# Tuning a minibinder against the NS2B-NS3 protease

The target is an orthoflavivirus NS2B-NS3 protease, the enzyme that helps cut the viral polyprotein into working parts. The site is a surface of strands and loops mixing hydrophobic and acidic side chains, and the binder is a 67-residue protein with three helices.

Target sequence: MGSSHHHHHHSSGLVPAGSHMGPGKSVDMYIERAGDITWEKDAEVTGNSPRLDVALDESGDFSLVEEDGPPMREIILGGGGSGGGGSGALWDVPAPKEVKKGETTDGVYRVMTRRLLGSTQVGVGVMQEGVFHTMWHVTKGAALRSGEGRLDPYWGDVKQDLVSYCGPWKLDAAWDGLSEVQLLAVPPGERARNIQTLPGIFKTKDGDIGAVALDYPAGTSGSPILDKCGRVIGLYGNGVVIKNGSYVSAITQGKREEETPVECFEPSMLKKK

Starting binder: MQKLSKLRVAQLRYLLDTGRLREYLRPPDRFSDGTPTSPADREAIKARGRAKIRVFLEAAEAEQAKQ

This is the structural model for those sequences.
């Protein structure tokens, strides 16, 4: 059974104080590749479904309680409510004379920030089709480095808690509402690993959503959730604590757009202004 | 008989047929007289629960097929 305590520290928007979003602090966010995105045969399995609770009495008679889920806003904490992402200061600096492309190899990446005393993982994201995808609260729309290259935010939505870099959202697989899925968790300081679970089903005004009761440190937000084909059906990290104390993260998926990714290394602050 | 949605019936059937249902069963921590259950007690309760769920699913699936 996973540890639920760390995610109740509001993994959807909370990282160590002053890590990357504080006004007046020097923050240098970058990504580093953590591996391929694949379904792992025989992955660790947890039975911690937030909406499937099969209680038994001593005779084996069962009861299944399908509790009403919290309202959508209670399941999805939003993009952290407070601004600070994407600090405008990045566009106040002179444009570099030549910008090298960042790495665009498909896969899962750590989102790191540099502090005076070292680096901290603030989240995770998915590179696919030249576009980097993560949760809004991880970066708050700040530009990212990939090696010597620069990735600029292209699309983001605080309410959905999503942001994409270098192009529109490219992930479009969905949970089938039935099968177990895998979280490809990339916790801070640990290697990536797959955890298999059955999502819960939450009913909302806008339809049903899937959610997973998996509890990882705050810097794990943005880790991909996979179907059996290895497709990313959503990102982990926008969740709530439900009545029984368990942390539950929505399977947060954006809407795919077919537009061609833009060149990531053209700073919006070129001296064209 | 507990009324479950078509989706939930399908999920329980999936879990039962794949052998994963045991991960979602919660046997009681105590018998009705207050005596704590042992791990062996809890596994026996789970086995009985799986059998009863199998019977339930057969009935529920048959009823849903009439639609």
């Amino acid at each position: 059974m996973g540890s639920s305590h760390h995610h109740h520290h509001h993994s959807s928007g909370l990282v160590p104080a002053g890590s990357h979003m504080g006004p007046g602090k020097s923050v240098d966010m970058y990504i580093e590749r953590a591996g391929d995105i694949t379904w792992e045969k025989d992955a660790e399995v947890t039975g911690n479904s937030p909406r499937l609770d099969v209680a038994l009495d001593e005779s084996g008679d069962f009861s299944l309680v399908e509790e009403d889920g919290p309202p959508m806003r209670e399941i999805i904490l939003g993009g952290g409510g407070s601004g600070g992402g994407g600090s405008g200061a990045l566009w106040d600096v002179p444009a570099p004379k030549e910008v090298k492309k960042g790495e665009t190899t498909d896969g899962v990446y750590r989102v790191m920030t540099r502090r005076l005393l070292g680096s901290t993982q603030v989240g995770v994201g998915v590179m696919q089709e030249g576009v980097f995808h993560t949760m809004w609260h991880v970066t708050k729309g700040a530009a990212l480095r990939s090696g010597e290259g620069r990735l600029d935010p292209y699309w983001g939505d605080v309410k959905q808690d999503l942001v994409s870099y270098c192009g529109p959202w490219k992930l479009d697989a969905a949970w089938d509402g039935l099968s177990e899925v895998q979280l490809l968790a990339v916790p801070p300081g640990e290697r990536a690993r797959n955890i298999q679970t059955l999502p819960g089903i939450f009913k909302t005004k806008d339809g049903d959503i899937g959610a997973v009761a998996l509890d990882y440190p705050a810097g794990t937000s943005g880790s991909p959730i996979l179907d059996k084909c290895g497709r990313v059906i959503g990102l982990y990290g926008n969740g709530v604590v439900i009545k029984n104390g368990s942390y539950v993260s929505a399977i947060t998926q954006g809407k795919r757009e077919e537009e061609t990714p833009v060149e990531c290394f053209e700073p919006s602050m070129l001296k064209k202004k | 008989m507990q009324k479950l949605s078509k989706l939930r019936v399908a999920q329980l059937r999936y879990l039962l047929d794949t052998g994963r249902l045991r991960e979602y069963l919660r046997p009681p921590d105590r018998f009705s007289d207050g005596t704590p259950t042992s791990p062996a007690d809890r596994e026996a309760i789970k086995a009985r629960g799986r059998a009863k769920i199998r019977v339930f699913l057969e009935a529920a699936e048959a009823e849903q097929a009439k639609q």

Nothing here is measured: all structures and binding effects are computational predictions. Each step makes one or two replacements in the running best, initially the starting binder, and is compared with it.

## Step 1: F56M

Can methionine stand in for the binder's Phe56, in helix 3?

Prediction: F56M comes out behind and is dropped. Both side chains rest against target Phe62, but a flexible methionine probably matches that ring less well than another aromatic does. Binder Gln2 also loses touch with target Ser63.

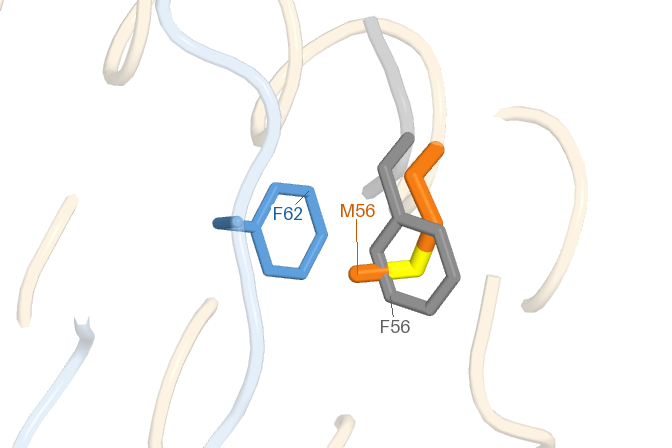
F56M beside target Phe62, with the old side chain gray, the new one orange and target residues blue. Dashes in these pictures mark polar contacts in a single prediction; the discussion ignores those that don't recur across predictions.

## Step 2: R8N/L15V

What happens when the binder's Arg8 and Leu15, both in helix 1, get shorter?

Prediction: binding is essentially unchanged, and the running best stays. Asn8 still touches target Leu64 but gives up Leu52 and the hydrogen bond to the Arg51 backbone. Val15 trades target Leu198 for Leu52, while binder Gln11 picks up Leu198. Removing a positive charge near target Arg51 may help offset the losses.

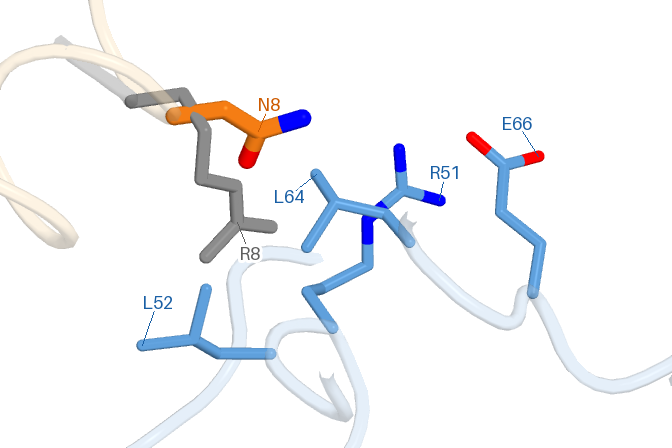
R8N with target Arg51, Leu52, Leu64 and Glu66.

## Step 3: R20H

How does histidine fare in place of the binder's Arg20, in helix 2?

Prediction: affinity rises sharply, and R20H joins the running best. His20 keeps arginine's contacts with target Val45 and Glu180, exchanging the Glu180 salt bridge for a hydrogen bond. Binder Tyr14 now bonds to the Glu180 backbone, and binder Tyr24 reaches target Val45, though it loses a backbone bond to Val54. The compact ring seems to let its neighbors settle closer.

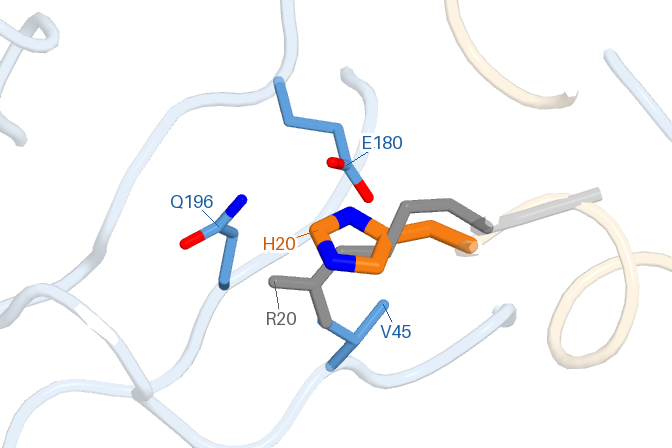
R20H with target Val45, Glu180 and Gln196.

## Step 4: A10F/L25F

What do phenylalanines do at binder position 10, in helix 1, and position 25, in the long loop?

Prediction: the pair binds much worse and is discarded. Ala10 only grazes target Leu178, whereas Leu25 lies against target Val54 and Leu56. The variant has no reliably modelled placement, so crowding at either position is only a guess.

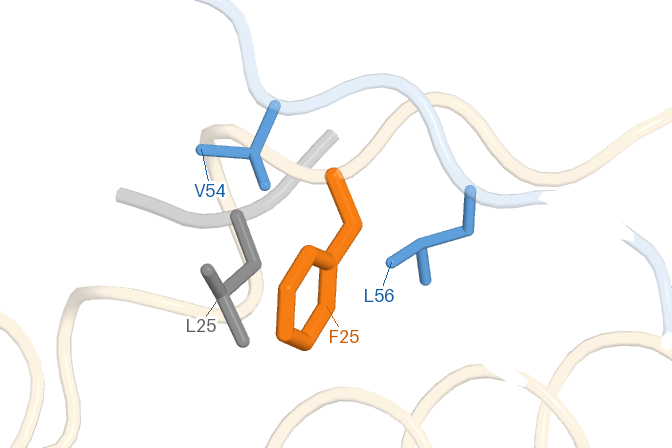
L25F with target Val54 and Leu56.

## Step 5: Q2M/E43D

What follows from methionine at position 2, in the binder's N-terminal tail, and aspartate at 43, in helix 3?

Prediction: the pair boosts binding and is carried forward. In the running best, Gln2 has no lasting contact, while Met2 lays its hydrophobic side chain on target Phe62. Position 43 holds no steady contact either way. The added packing is a plausible cause, but neither replacement is tested alone.

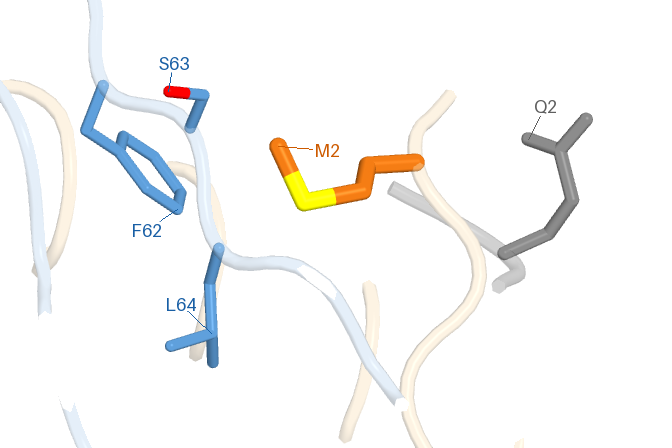
Q2M with target Phe62, Ser63 and Leu64, the old binder overlaid on the new pose.

## Step 6: Y14R/G49N

How does the binder respond to arginine at 14, in helix 1, and asparagine at 49, in helix 3?

Prediction: affinity falls steeply, and neither is kept. Tyr14 had packed against target Ser179 and Glu180 and bonded to the latter's backbone; Gly49 had skimmed target Leu56 and Gly60. No dependable pose emerges. Losing the ring, or adding a side chain where glycine left room, could be responsible.

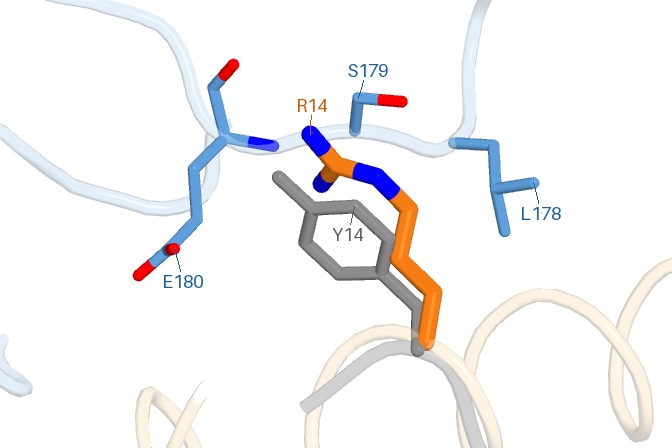
Y14R with target Leu178, Ser179 and Glu180, overlaid on the earlier design's pose.

## Step 7: R48E

What does reversing the charge of the binder's Arg48, in helix 3, do?

Prediction: R48E diminishes binding and is set aside. Arginine donates a hydrogen bond to the backbone of target Glu58. Glutamate cannot, and touches target Gly60 instead. Its charge probably also sits poorly near target Asp57, Glu58 and Asp61.

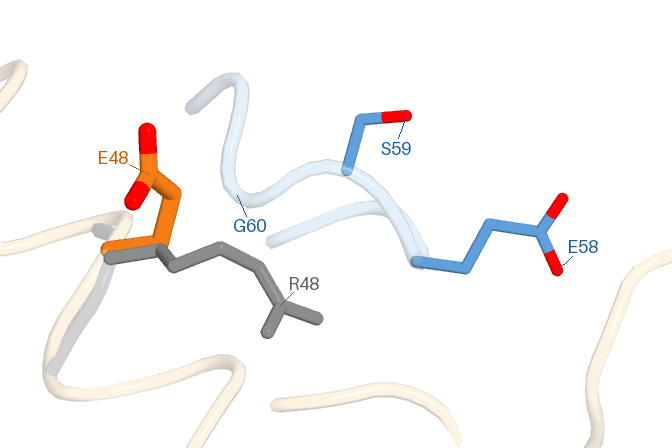
R48E with target Glu58, Ser59 and Gly60.

## Step 8: L7I/L15T

How do beta-branched residues fare in place of Leu7 and Leu15 in the binder's helix 1?

Prediction: this variant comes out far behind and is dropped. Ile7, like leucine, only brushes target Gly177 and Leu178. Thr15 gives up leucine's contact with target Glu180 and scarcely reaches Leu52. The pose shifts, parting binder Arg8 from target Arg51 and binder Tyr14 from target Ser179. Branching near the backbone may strain the helix, although valine at 15 was tolerated in step 2.

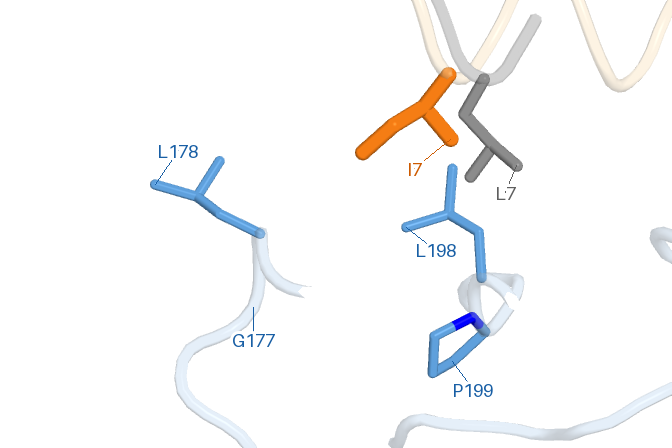
L7I with target Gly177, Leu178, Leu198 and Pro199, the old binder overlaid on the new pose.

## Step 9: Y14F/R26K

What if the binder's Tyr14 loses its hydroxyl while Arg26, in the long loop, becomes lysine?

Prediction: the pair binds worse, so the running best stands. Phe14 loses the hydrogen bond to the target Glu180 backbone and packs toward Val45, Thr46, Gly47, Thr197 and Leu198. Lys26 keeps the backbone pairing with target Val54 and Leu56 and touches Asp53, but lacks arginine's bond to the Gly47 backbone.

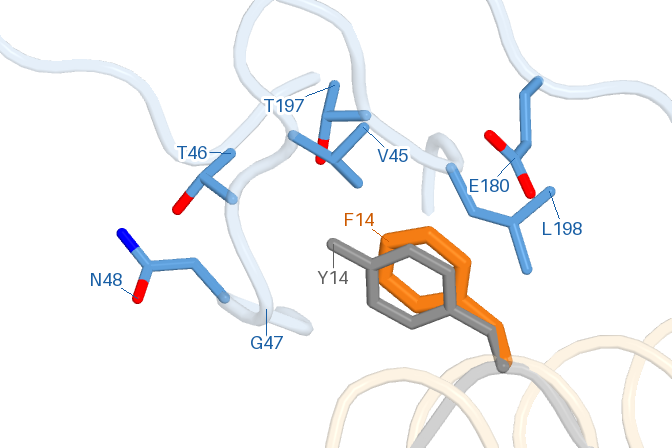
Y14F with target Val45, Gly47, Glu180 and Leu198, the old binder overlaid on the new pose.

## Step 10: R48N/F56D

How does the binder's helix 3 do with asparagine at 48 and aspartate at 56?

Prediction: affinity falls, and both are left behind. Asn48 loses the bond to the target Glu58 backbone and hardly touches Ser59 and Gly60. Asp56 still meets target Phe62, but a carboxylate is a poor partner for that ring. Both changes echo steps 1 and 7, though their separate costs here are unknown.

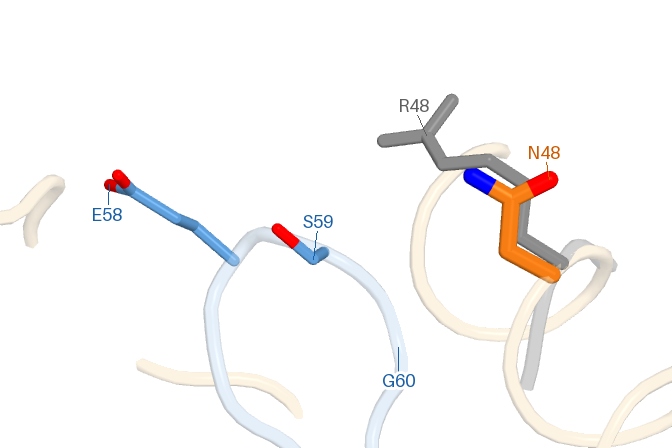
R48N with target Glu58, Ser59 and Gly60.

## Step 11: Y24I/K52M

What about isoleucine for the binder's Tyr24, in helix 2, and methionine for Lys52, in helix 3?

Prediction: binding is greatly diminished, and the pair is discarded. Tyr24 had packed on target Val45, Gly47, Ser49 and Leu198, bonding to Glu180 and the Leu198 backbone. Lys52 had formed a salt bridge with target Asp61 and a bond to the Ser59 backbone. Neither new side chain can supply those polar links, which may be why the pose becomes uncertain.

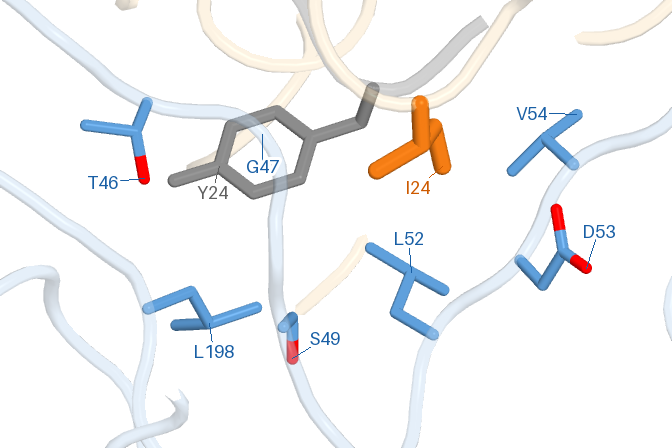
Y24I with target Gly47, Ser49, Leu52 and Leu198, overlaid on the earlier design's pose.

## Step 12: Y14F

What does phenylalanine at binder position 14 do alone?

Prediction: Y14F binds far worse and is not kept. The ring repacks as in step 9, without the bond to the target Glu180 backbone, while binder Arg8 and Gln11 lose target Arg51 and Leu178, respectively. The hydroxyl apparently helps position helix 1. The smaller loss in step 9 suggests that R26K partly compensates there.

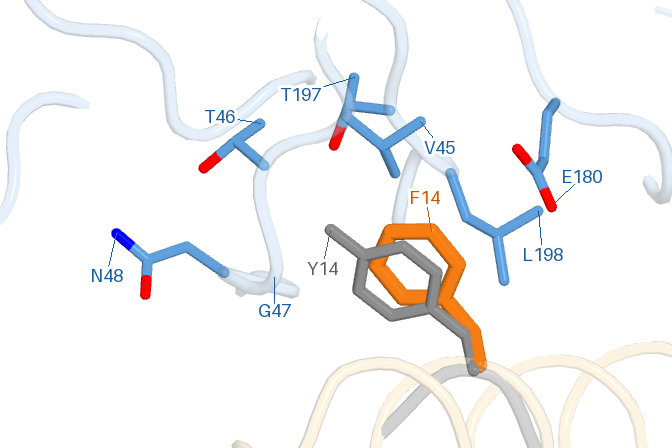
Y14F with target Val45, Gly47, Glu180 and Leu198, the old binder overlaid on the new pose.

## Step 13: L12H/L15A

Can histidine and alanine replace Leu12 and Leu15 in the binder's helix 1?

Prediction: the pair lands far behind and is dropped. Leu12 had sat loosely by target Leu52, Val54 and Leu64, and Leu15 against target Glu180. The variant cannot be placed with confidence. Stripping hydrophobic bulk from this helix face may hurt the interface or the binder's own fold.

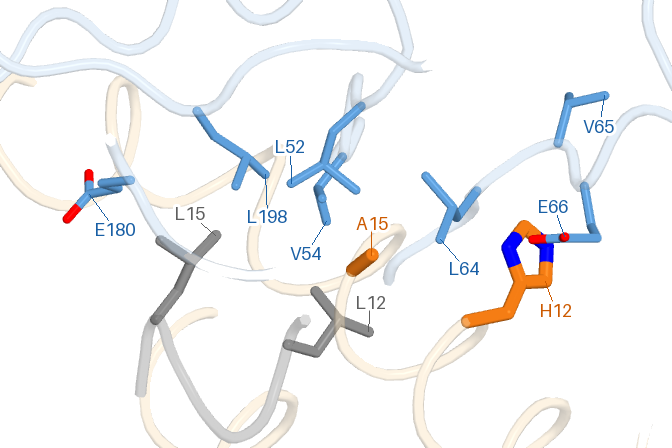
L12H/L15A with target Leu52, Val54, Leu64 and Glu180, overlaid on the earlier design's pose.

## Step 14: L12M

And methionine alone at binder position 12?

Prediction: affinity holds about level, and leucine stays. Met12 reaches target Phe62, where leucine only skirted Leu52, Val54 and Leu64. Either hydrophobic side chain appears to serve.

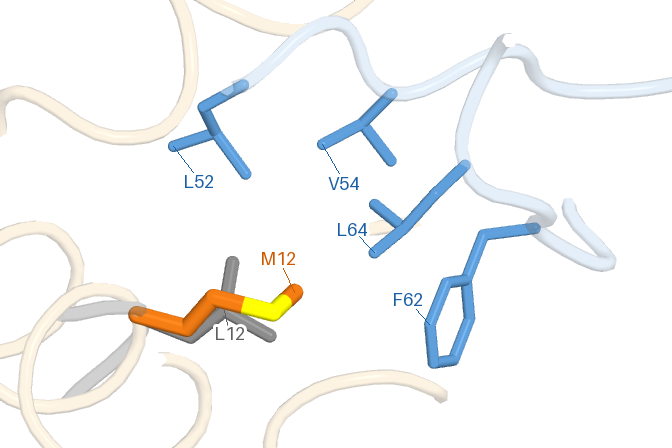
L12M with target Leu52, Val54, Phe62 and Leu64.

## Step 15: H20Q/K46I

What comes of glutamine at binder position 20, in helix 2, with isoleucine at 46, in helix 3?

Prediction: affinity drops heavily, so the running best is unchanged. Gln20 holds neither of histidine's target partners, Val45 and Glu180, and binder Tyr14 loses target Ser179. Position 46 just grazes target Leu56 before and after. The contacts point to position 20, although K46I could contribute.

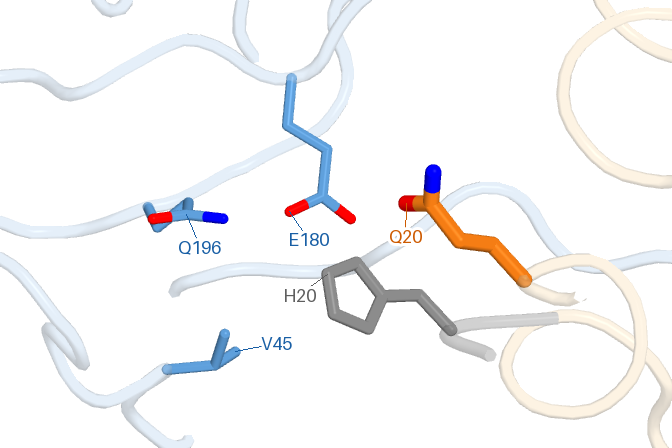
H20Q with target Val45, Glu180 and Gln196.

## Step 16: L7F/E23Q

How do phenylalanine at binder position 7, in helix 1, and glutamine at 23, in helix 2, fare?

Prediction: the pair comes out ahead and becomes the running best. Phe7 packs against target Ile201, which leucine hardly reached. Gln23 retains glutamate's contact with target Val45 while shedding a negative charge near an acidic surface. Either or both could explain the gain.

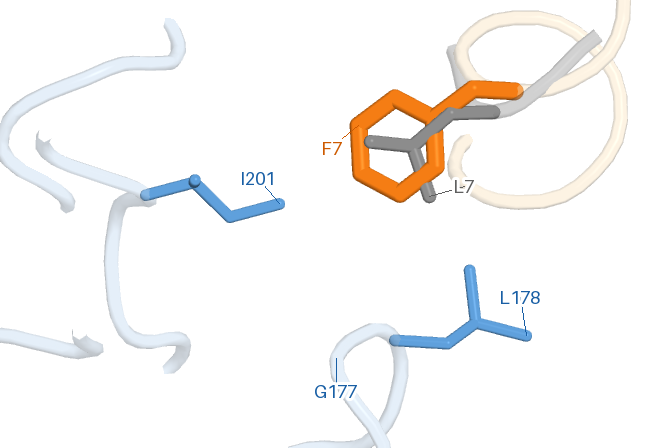
L7F with target Gly177, Leu178 and Ile201.

## The overall best design

The best design carries Q2M/L7F/R20H/E23Q/E43D. It is predicted to bind far better than the start, with a confidently modelled interface.

Final binder: MMKLSKFRVAQLRYLLDTGHLRQYLRPPDRFSDGTPTSPADRDAIKARGRAKIRVFLEAAEAEQAKQ

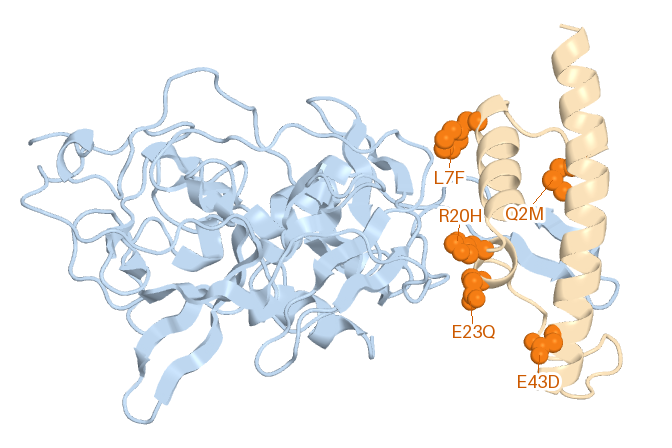
The final complex, with the target pale blue, the binder pale orange and the side chains that differ from the start as orange spheres.

## What this target wants

Around target Glu180, the predictions favor rings that can also hydrogen-bond: binder Tyr14, His20 and Tyr24. Single replacements support the first two; Tyr24 rests on its contacts and one paired change.

Along target Val54 to Asp61, they favor keeping Leu25, the backbone pairing of binder residue 26, and the positively charged donors Arg48 and Lys52. Target Phe62 suits binder Phe56. Met2 against that same ring and Phe7 against target Ile201 are also favored, though each arrives with a second replacement.

The predictions argue against removing the Tyr14 hydroxyl, putting an acid at binder position 48, or giving up the ring at 56. Less certainly, since these changes come in pairs, they discourage added bulk at 10, 25 and 49, and polar or very small side chains at 12 and 15.